# Substitutions in a minibinder against bacterial riboflavin synthase

The target is bacterial riboflavin synthase: MFTGIIEDIGKIKSIKPVSGSYRITIESKVITNDLKIDDSVSLNGACQTVIQKTESDFTVEAVEETIRKSTLGKFKPGLKINLERAMKIGDRLGGHLVQGHVDCIGKVQTIQSEGTGKLLWIEYPSEFAKYVVPVGSICIDGVSLTVAKKENHRFMISIIPHTWKMTTLGELKTGIEVNLEFDIIGKYIESMTEQKSTKEKTYLEQFIDQPEL

The starting minibinder is: DEWEEDPSNPPLNILKKILKDAGVLRKDFMKTLKKVKKLQGDPVKQYLAIRDFFRKNGIKYEAQ

Co-folded model of the target and the binder:
């Protein structure tokens, strides 16, 4: 479980194919001191397990399905990526609840300056529109952000200068792909709505699954 | 007082697990869910009700 508050901007050192997967080595001095083998780390919002580490870098093994489903398939040496270690028991939650399970790839449509911040419009597959709640949270390349506006095929976020500087979001341009994970609260609200509609379809289903008190 | 999974609602089960691990009482979350159900048709108010419950229980829930 993650928060979507980035701890470091890492840099891809190497990518090596190994039997049905890829070993990715990431350079980061900031997180490696407390990182252990078998720890989980978010790479642009994709949860990966540490298999090796040194004082200045760590290695993960990404299966081919993860490579196809996320922007990890486009990782190249020298690329900067957002890093967050998994939450430990007793850690305070900043941001929101982030699983590190990429739901889909979005694409930066427009970037507009507004005061000291920026407005980003991001295209996403319309099948996920049901999970996007205005004023709700979304995870973009592992960064916890607030949805300012929602449309059928795109949403808008507002990014403050601190976030723009401290994450890879400052390097985004029109047409760049990003990992998206939708808020679990939004998924629950949709699931609750779908369950009621299903129950209203048949008489007998009206008696199913009331919460116990 | 047992936290129970609903196989038909995976998102709810994730929320329940997070709250259980944080030491939140099941009965307090169930009261919140009753309020959320009454807000059907207003997904923004439903979202805020759940988020505010998490905040009250030490889960900060503050996206940038």
């Amino acid at each position: 479980m993650f928060t979507g508050i980035i701890e470091d901007i890492g840099k891809i050192k190497s990518i090596k194919p190994v039997s049905g997967s890829y070993r990715i080595t990431i350079e980061s001095k900031v997180i490696t001191n407390d990182l252990k083998i078998d720890d989980s780390v978010s790479l642009n919002g994709a949860c990966q397990t540490v298999i090796q580490k040194t004082e200045s870098d760590f290695t993960v093994e990404a299966v081919e399905e993860t490579i196809r489903k996320s922007t990890l398939g486009k990782f190249k040496p020298g690329l900067k990526i957002n890093l967050e270690r998994a939450m430990k028991i007793g850690d305070r939650l900043g941001g929101h609840l982030v699983q590190g399970h990429v739901d889909c790839i979005g694409k930066v449509q427009t970037i507009q300056s507004e005061g000291t911040g920026k407005l980003l419009w991001i295209e996403y597959p319309s099948e996920f529109a049901k999970y996007v709640v205005p004023v709700g949270s979304i995870c973009i390349d592992g960064v916890s952000l607030t949805v300012a506006k929602k449309e059928n095929h795109r949403f808008m976020i507002s990014i403050i200068p601190h976030t723009w500087k401290m994450t890879t979001l400052g390097e985004l341009k029109t047409g760049i792909e990003v990992n998206l994970e939708f808020d679990i609260i939004g998924k629950y609200i949709e699931s609750m709505t779908e369950q009621k509609s299903t129950k209203e379809k048949t008489y007998l289903e009206q008696f199913i699954d009331q919460p116990e008190l | 007082d047992e936290w129970e999974e609903d196989p038909s609602n995976p998102p709810l089960n994730i929320l329940k697990k997070i709250l259980k691990d944080a030491g939140v009482l099941r009965k307090d979350f169930m009261k919140t869910l009753k309020k959320v159900k009454k807000l059907q048709g207003d997904p923004v108010k439903q979202y805020l009700a759940i988020r505010d419950f998490f905040r009250k229980n030490g889960i900060k829930y503050e996206a940038q």

Every structure and binding outcome described here is a computed prediction, not an experimental measurement.

## Q40I+Y61F

The starting design is the first reference. Its loop residue Q40 hydrogen-bonds to target K196, while Y61, in the C-terminal tail, lies against target H96, L97 and I185 and hydrogen-bonds to D183. The pair is predicted to be deleterious. Both new side chains keep nonpolar contacts, but neither can form the original hydrogen bond, which may explain the cost.

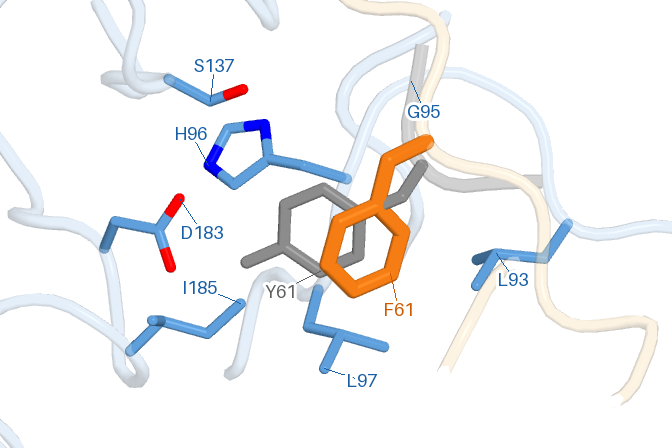
Y61F near target H96, L97, D183 and I185, with the old side chain gray, the new one orange and target residues blue. Only one of the repeated predictions is pictured each time, with dashes for its possible hydrogen bonds; the text counts only contacts that most of the models share.

## I50F+I59M

Binder I50, in helix 3, rests against target I185 and Y188, and I59, in the tail, meets target L93. The modelled interface deteriorates. F50 additionally reaches target I189 and M59 retains L93, so the contacts offer no clear explanation.

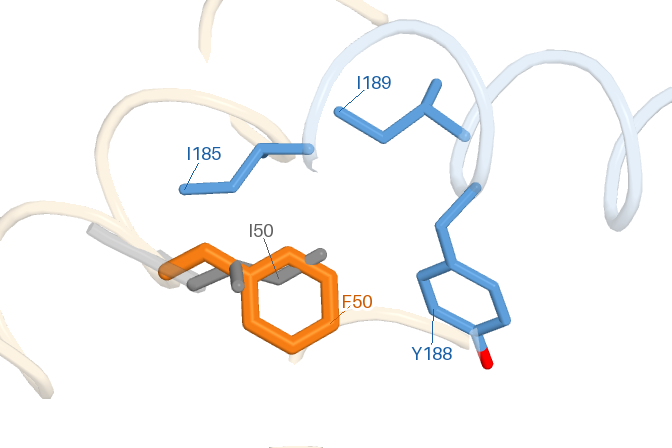
I50F beside target I185, Y188 and I189.

## V36A+Y61Q

V36, in binder helix 2, touches target M192, and Y61 bridges target L97 and D183. This variant is predicted to bind more weakly. A36 only grazes M192, and Q61 loses D183. Reduced nonpolar surface and the missing hydrogen bond could both contribute.

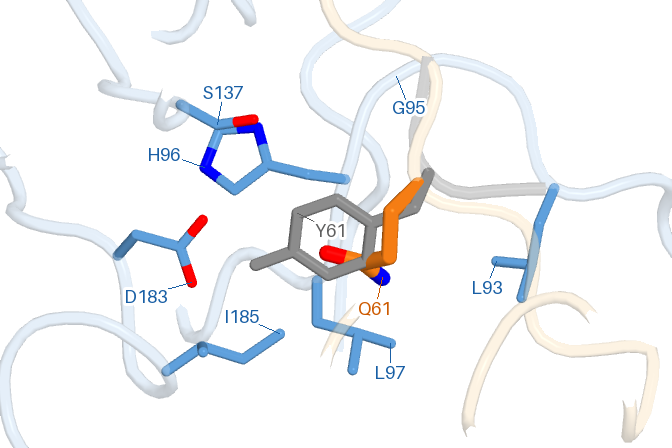
Y61Q near target H96, L97, D183 and I185.

## E62Q+A63L

Both tail residues form backbone hydrogen bonds with target G95, and A63 also nestles against target S137, S144 and L145. The substitutions are predicted to diminish binding. Q62 keeps its backbone bond, but L63 has no lasting hold on the target, suggesting that leucine is too large for the alanine site.

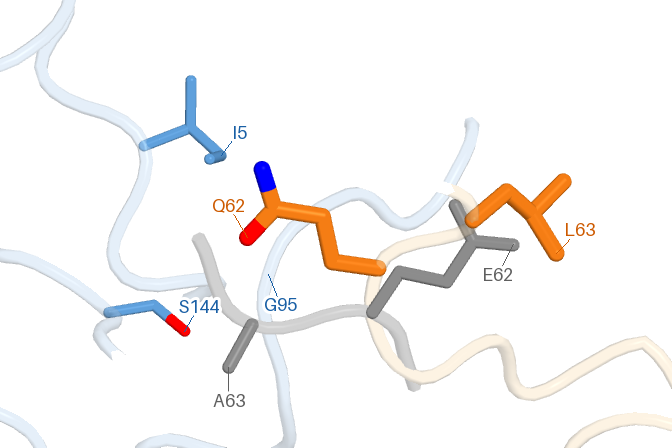
A63L and E62Q near target I5, G95 and S144, with the old binder laid onto the new pose.

## L15W+E62Y

L15, in binder helix 1, contacts target I184 and Y188, while E62 binds target G95 through its backbone. The modelled interface deteriorates sharply. Y62 preserves that bond and W15 adds target I185, but binder N9, P11 and Q40 each lose an interaction. The bulky indole may push neighboring binder residues out of position.

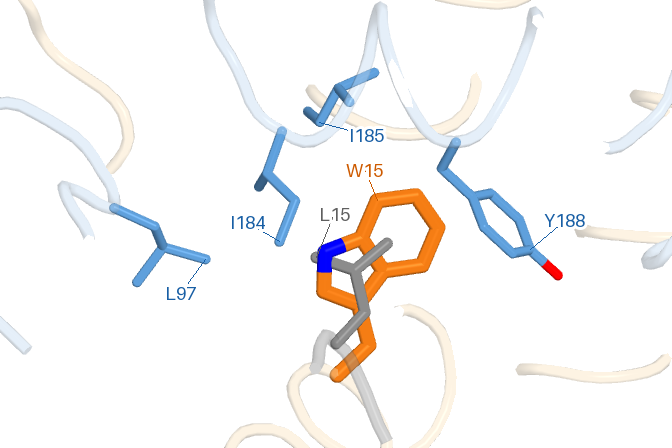
L15W among target L97, I184, I185 and Y188.

## R26D+Q64N

Binder R26, in helix 2, makes no persistent target contact. The terminal Q64 touches target I5 and hydrogen-bonds to S144, T146 and T163. The combination is predicted to be neutral, and the reference is retained. D26 stays off the interface and the shorter N64 merely brushes the site, so the terminal network may matter less than its appearance suggests.

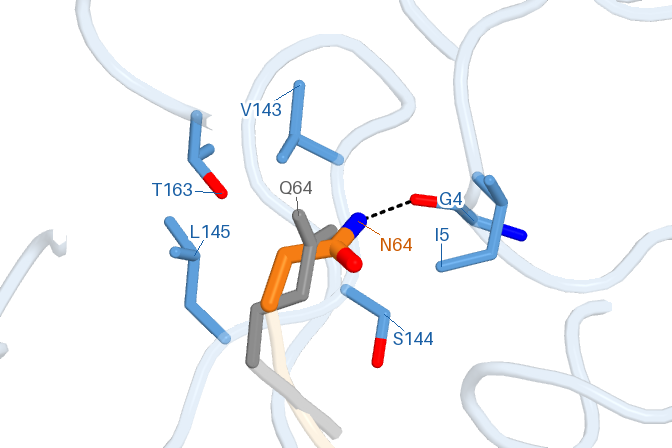
Q64N near target I5, S144, L145 and T163.

## I18F+K37R

Binder I18, in helix 1, touches target L97, and K37, in helix 2, lies against target M192. The pair is predicted to boost binding and becomes the reference. F18 spans target L93 and L97, binder Y61 also gains L93, and R37 keeps M192. Fuller coverage of the two leucines is a plausible cause, although the substitutions are not tested separately.

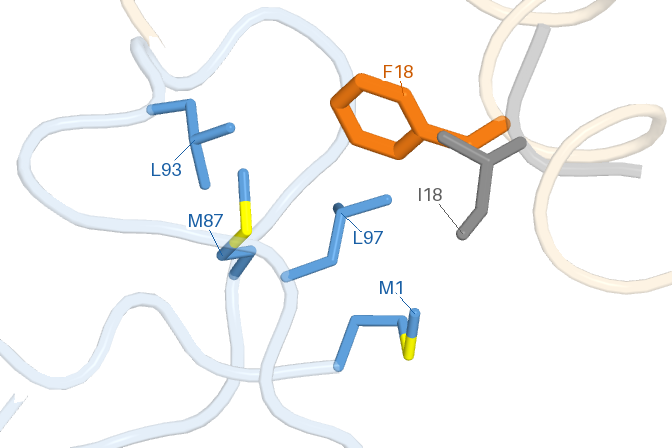
I18F near target M87, L93 and L97.

## L15M+Y61K

In the new reference, L15 contacts target I184 and Y188, and Y61 lies across target L93, H96, L97 and I185 while bonding to D183. Predicted binding is essentially unchanged, and the reference stands. M15 keeps only Y188, K61 disengages, and the binder shifts. New contacts from binder F18 to target M87 and from binder F54 to target L93 may compensate, so Y61 is apparently not required in every pose.

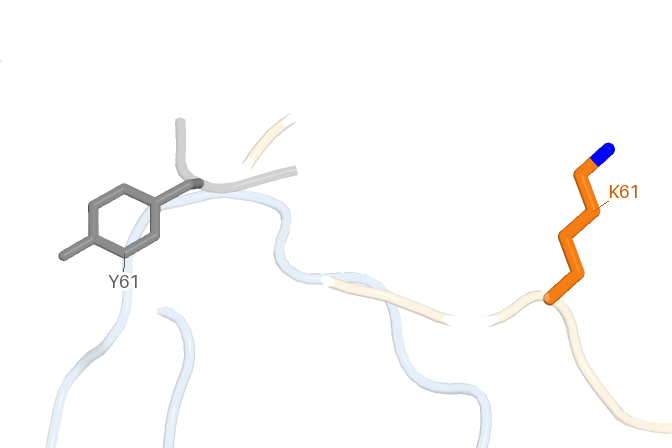
Y61K with the old binder laid onto the new pose and no target residue close enough to draw.

## P11R+L12I

These residues lie early in binder helix 1, where P11 meets target I184, K187 and Y188, and L12 meets Y188. The variant is predicted to bind more weakly. All these contacts survive, and R11 adds hydrogen bonds to target Y131 and the K187 backbone. The cause may instead be conformational, since proline suits the start of a helix and β-branched isoleucine is a poorer helix former than leucine.

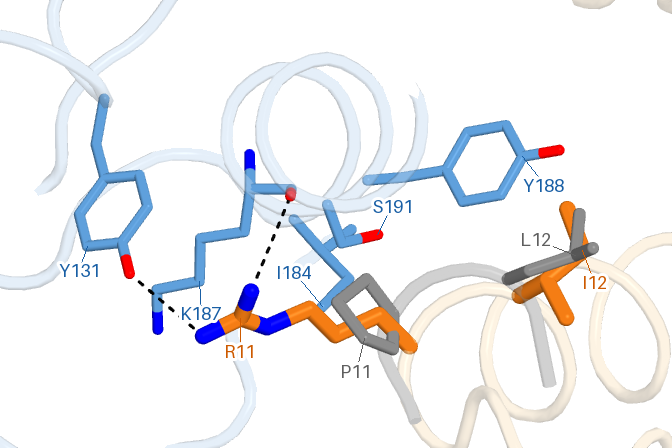
P11R and L12I near target Y131, I184, K187 and Y188.

## E62F+A63T

Binder E62 makes its backbone bond to target G95. A63 sits against target S137, S144 and L145, with its backbone now bonded to T146. The substitutions are predicted to be deleterious. F62 keeps the G95 bond and T63 hydrogen-bonds to T146, but binder Q64 loses its backbone pairing with target S144. Even modest extra bulk at position 63 may disturb the tail.

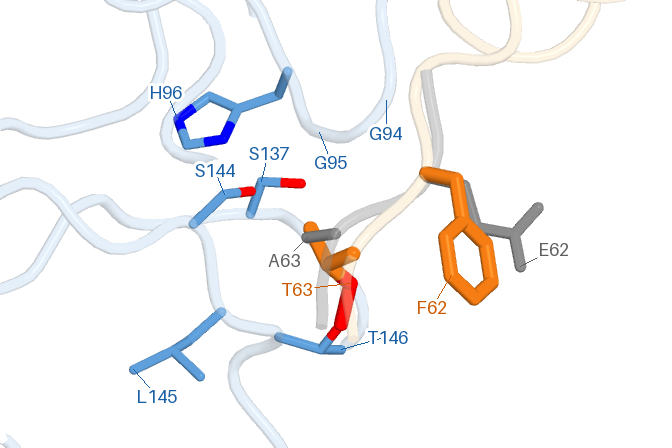
A63T and E62F near target G95, S137, S144, L145 and T146.

## L12K+F54V

Binder L12 touches target Y188, and F54, in helix 3, reaches target L97. The modelled interface deteriorates. K12 retains Y188 and adds target F207, but V54 falls short of the target, and binder N9, P11 and I50 all lose Y188. The smaller valine may leave a gap, with effects that spread to neighboring contacts.

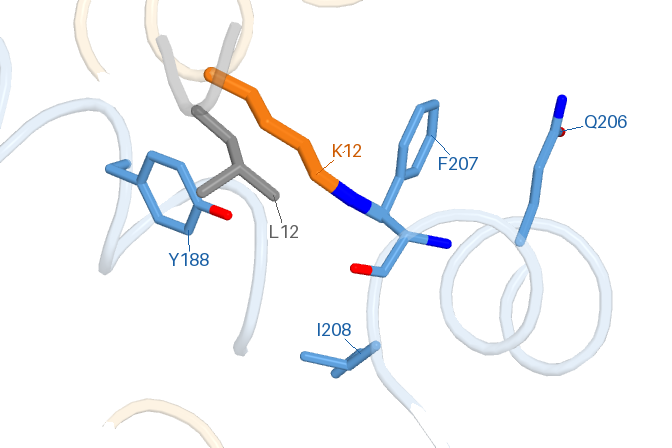
L12K near target Y188 and F207.

## Y47A+L48V

Y47, in binder helix 3, lies among target V133, G136, I185 and I189 and hydrogen-bonds to S137 and D183. Its neighbor L48 touches target V135. The pair is predicted to diminish binding greatly. A47 contacts only V135, which V48 scarcely reaches. Losing both the ring and the hydroxyl of Y47 probably accounts for much of the effect.

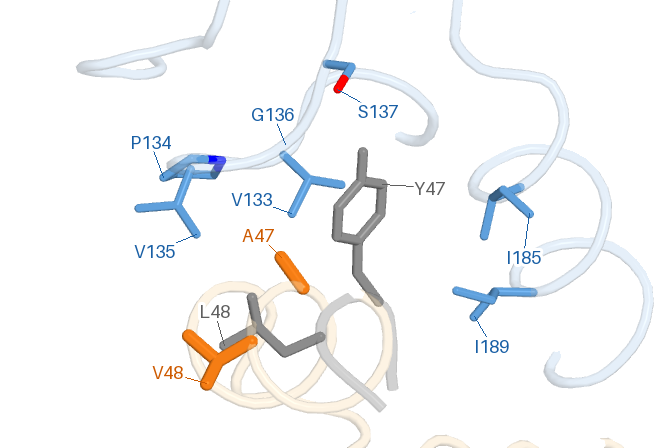
Y47A and L48V near target V133, V135, S137, I185 and I189.

## P43L+A63L

P43, in binder helix 3, only skims target V133 and I189, while A63 occupies its site beside target S137, S144 and L145. Predicted binding is weaker. L43 engages V133 and I189 more fully, but L63 again loses contact, and binder Y47 gives up a hydrogen bond to S137. The recurrence supports a size limit at position 63.

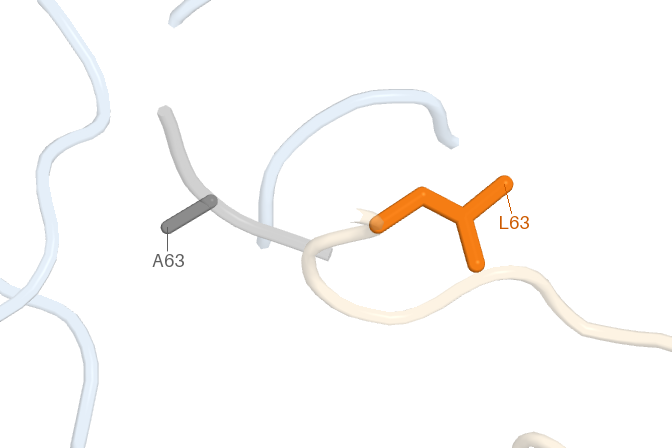
A63L with the old binder laid onto the new pose and no target residue close enough to draw.

## N9Y+L15I

N9, in the loop before binder helix 1, touches target Y188 and hydrogen-bonds to S191. L15 contacts target I184 and Y188. The variant is predicted to be deleterious. Y9 trades its contacts for target M192, I15 loses I184, and binder P10 engages Y188 as P11 and I50 release it. This rearranged fit seems less favorable.

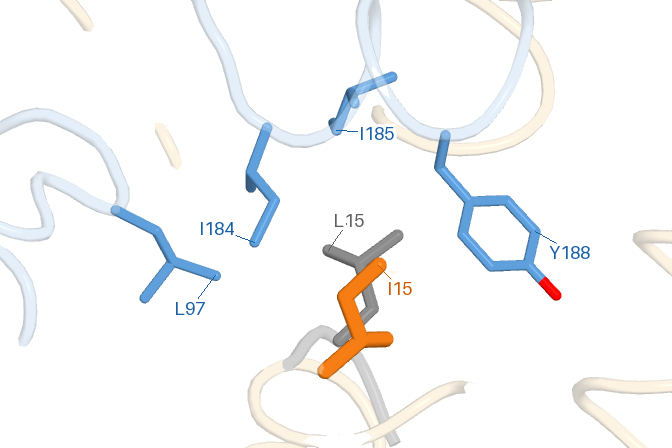
L15I near target L97, I184, I185 and Y188.

## Y47R+I59M

Binder Y47 combines nonpolar contacts with hydrogen bonds to target S137 and D183, and I59 touches target L93. The variant is predicted to bind far more weakly. M59 retains L93. R47 still meets target V133, I185 and I189, but bonds to the Y131 backbone instead of S137 and D183. A long, charged side chain appears to be a poor substitute for the rigid phenol.

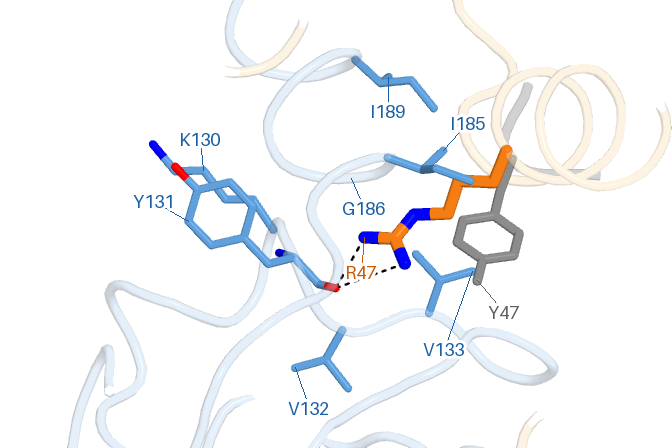
Y47R near target Y131, V133, I185 and I189.

## A49L+R55H

A49 and R55 both belong to binder helix 3, and neither has a lasting target contact. The modelled interface improves, and this variant becomes the reference. L49 and H55 also stay clear of the target, so contacts do not explain the gain. An effect on the binder's own fold is possible.

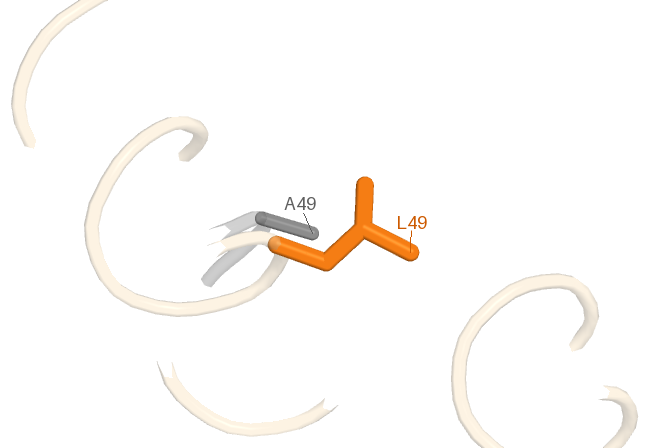
A49L, with no target residue close enough to draw.

## N9Y+Y61L

Binder N9 hydrogen-bonds to target S191, while Y61 covers target L93, H96, L97 and I185 and bonds to D183. The pair is predicted to be strongly deleterious. Y9 touches S191 without bonding, L61 keeps only L93, and binder Y47, I59 and A63 each lose a contact. Removing polar anchors at both ends of the chain may loosen the whole interface.

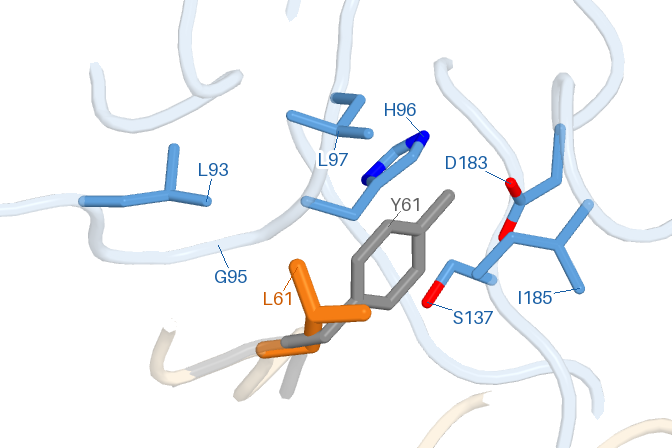
Y61L near target L93, H96, L97, D183 and I185.

## The final design and the target's preferences

The best design carries I18F+K37R+A49L+R55H. It is predicted to bind much more tightly than the starting design, with a confidently modelled interface.

Its sequence is: DEWEEDPSNPPLNILKKFLKDAGVLRKDFMKTLKKVRKLQGDPVKQYLLIRDFFHKNGIKYEAQ

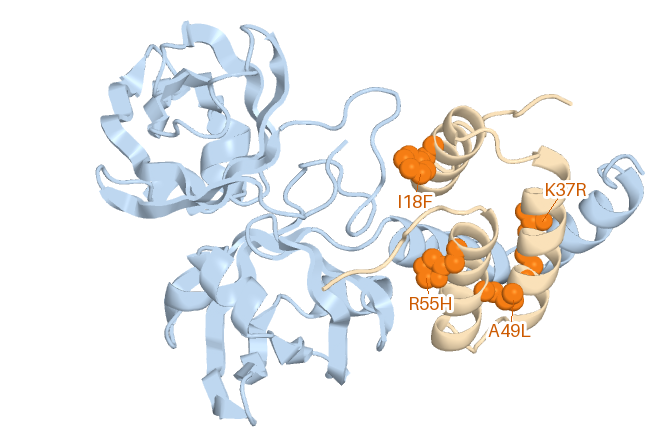
The final complex, with the target pale blue, the binder pale orange and the side chains that differ from the start as orange spheres.

The predictions favor nonpolar coverage of the target helix bearing I184, I185, Y188, I189 and M192, supplied by binder P11, L12, L15, L33, V36, Y47 and I50. They also favor covering target L93 and L97 with binder F18, I59 and Y61. Because substitutions come in pairs, each positional preference is an inference.

The clearest preference is for tyrosine at binder position 47, whose ring meets nonpolar residues while its hydroxyl reaches target S137 and D183. Tyrosine at 61 also bonds to D183 and is favored in this pose, although a shifted pose tolerates lysine. Position 9 suits asparagine, which bonds to target S191, and position 63 suits a residue as small as alanine. Position 62 binds through its backbone, yet no variant changing it improves the prediction, whereas position 64 tolerates shortening.

The predictions argue against replacing Y47, enlarging A63, shrinking F54, or placing tryptophan at 15 or tyrosine at 9. Additional contacts alone are an unreliable guide, and positions off the interface, such as 49 and 55, can also influence predicted binding.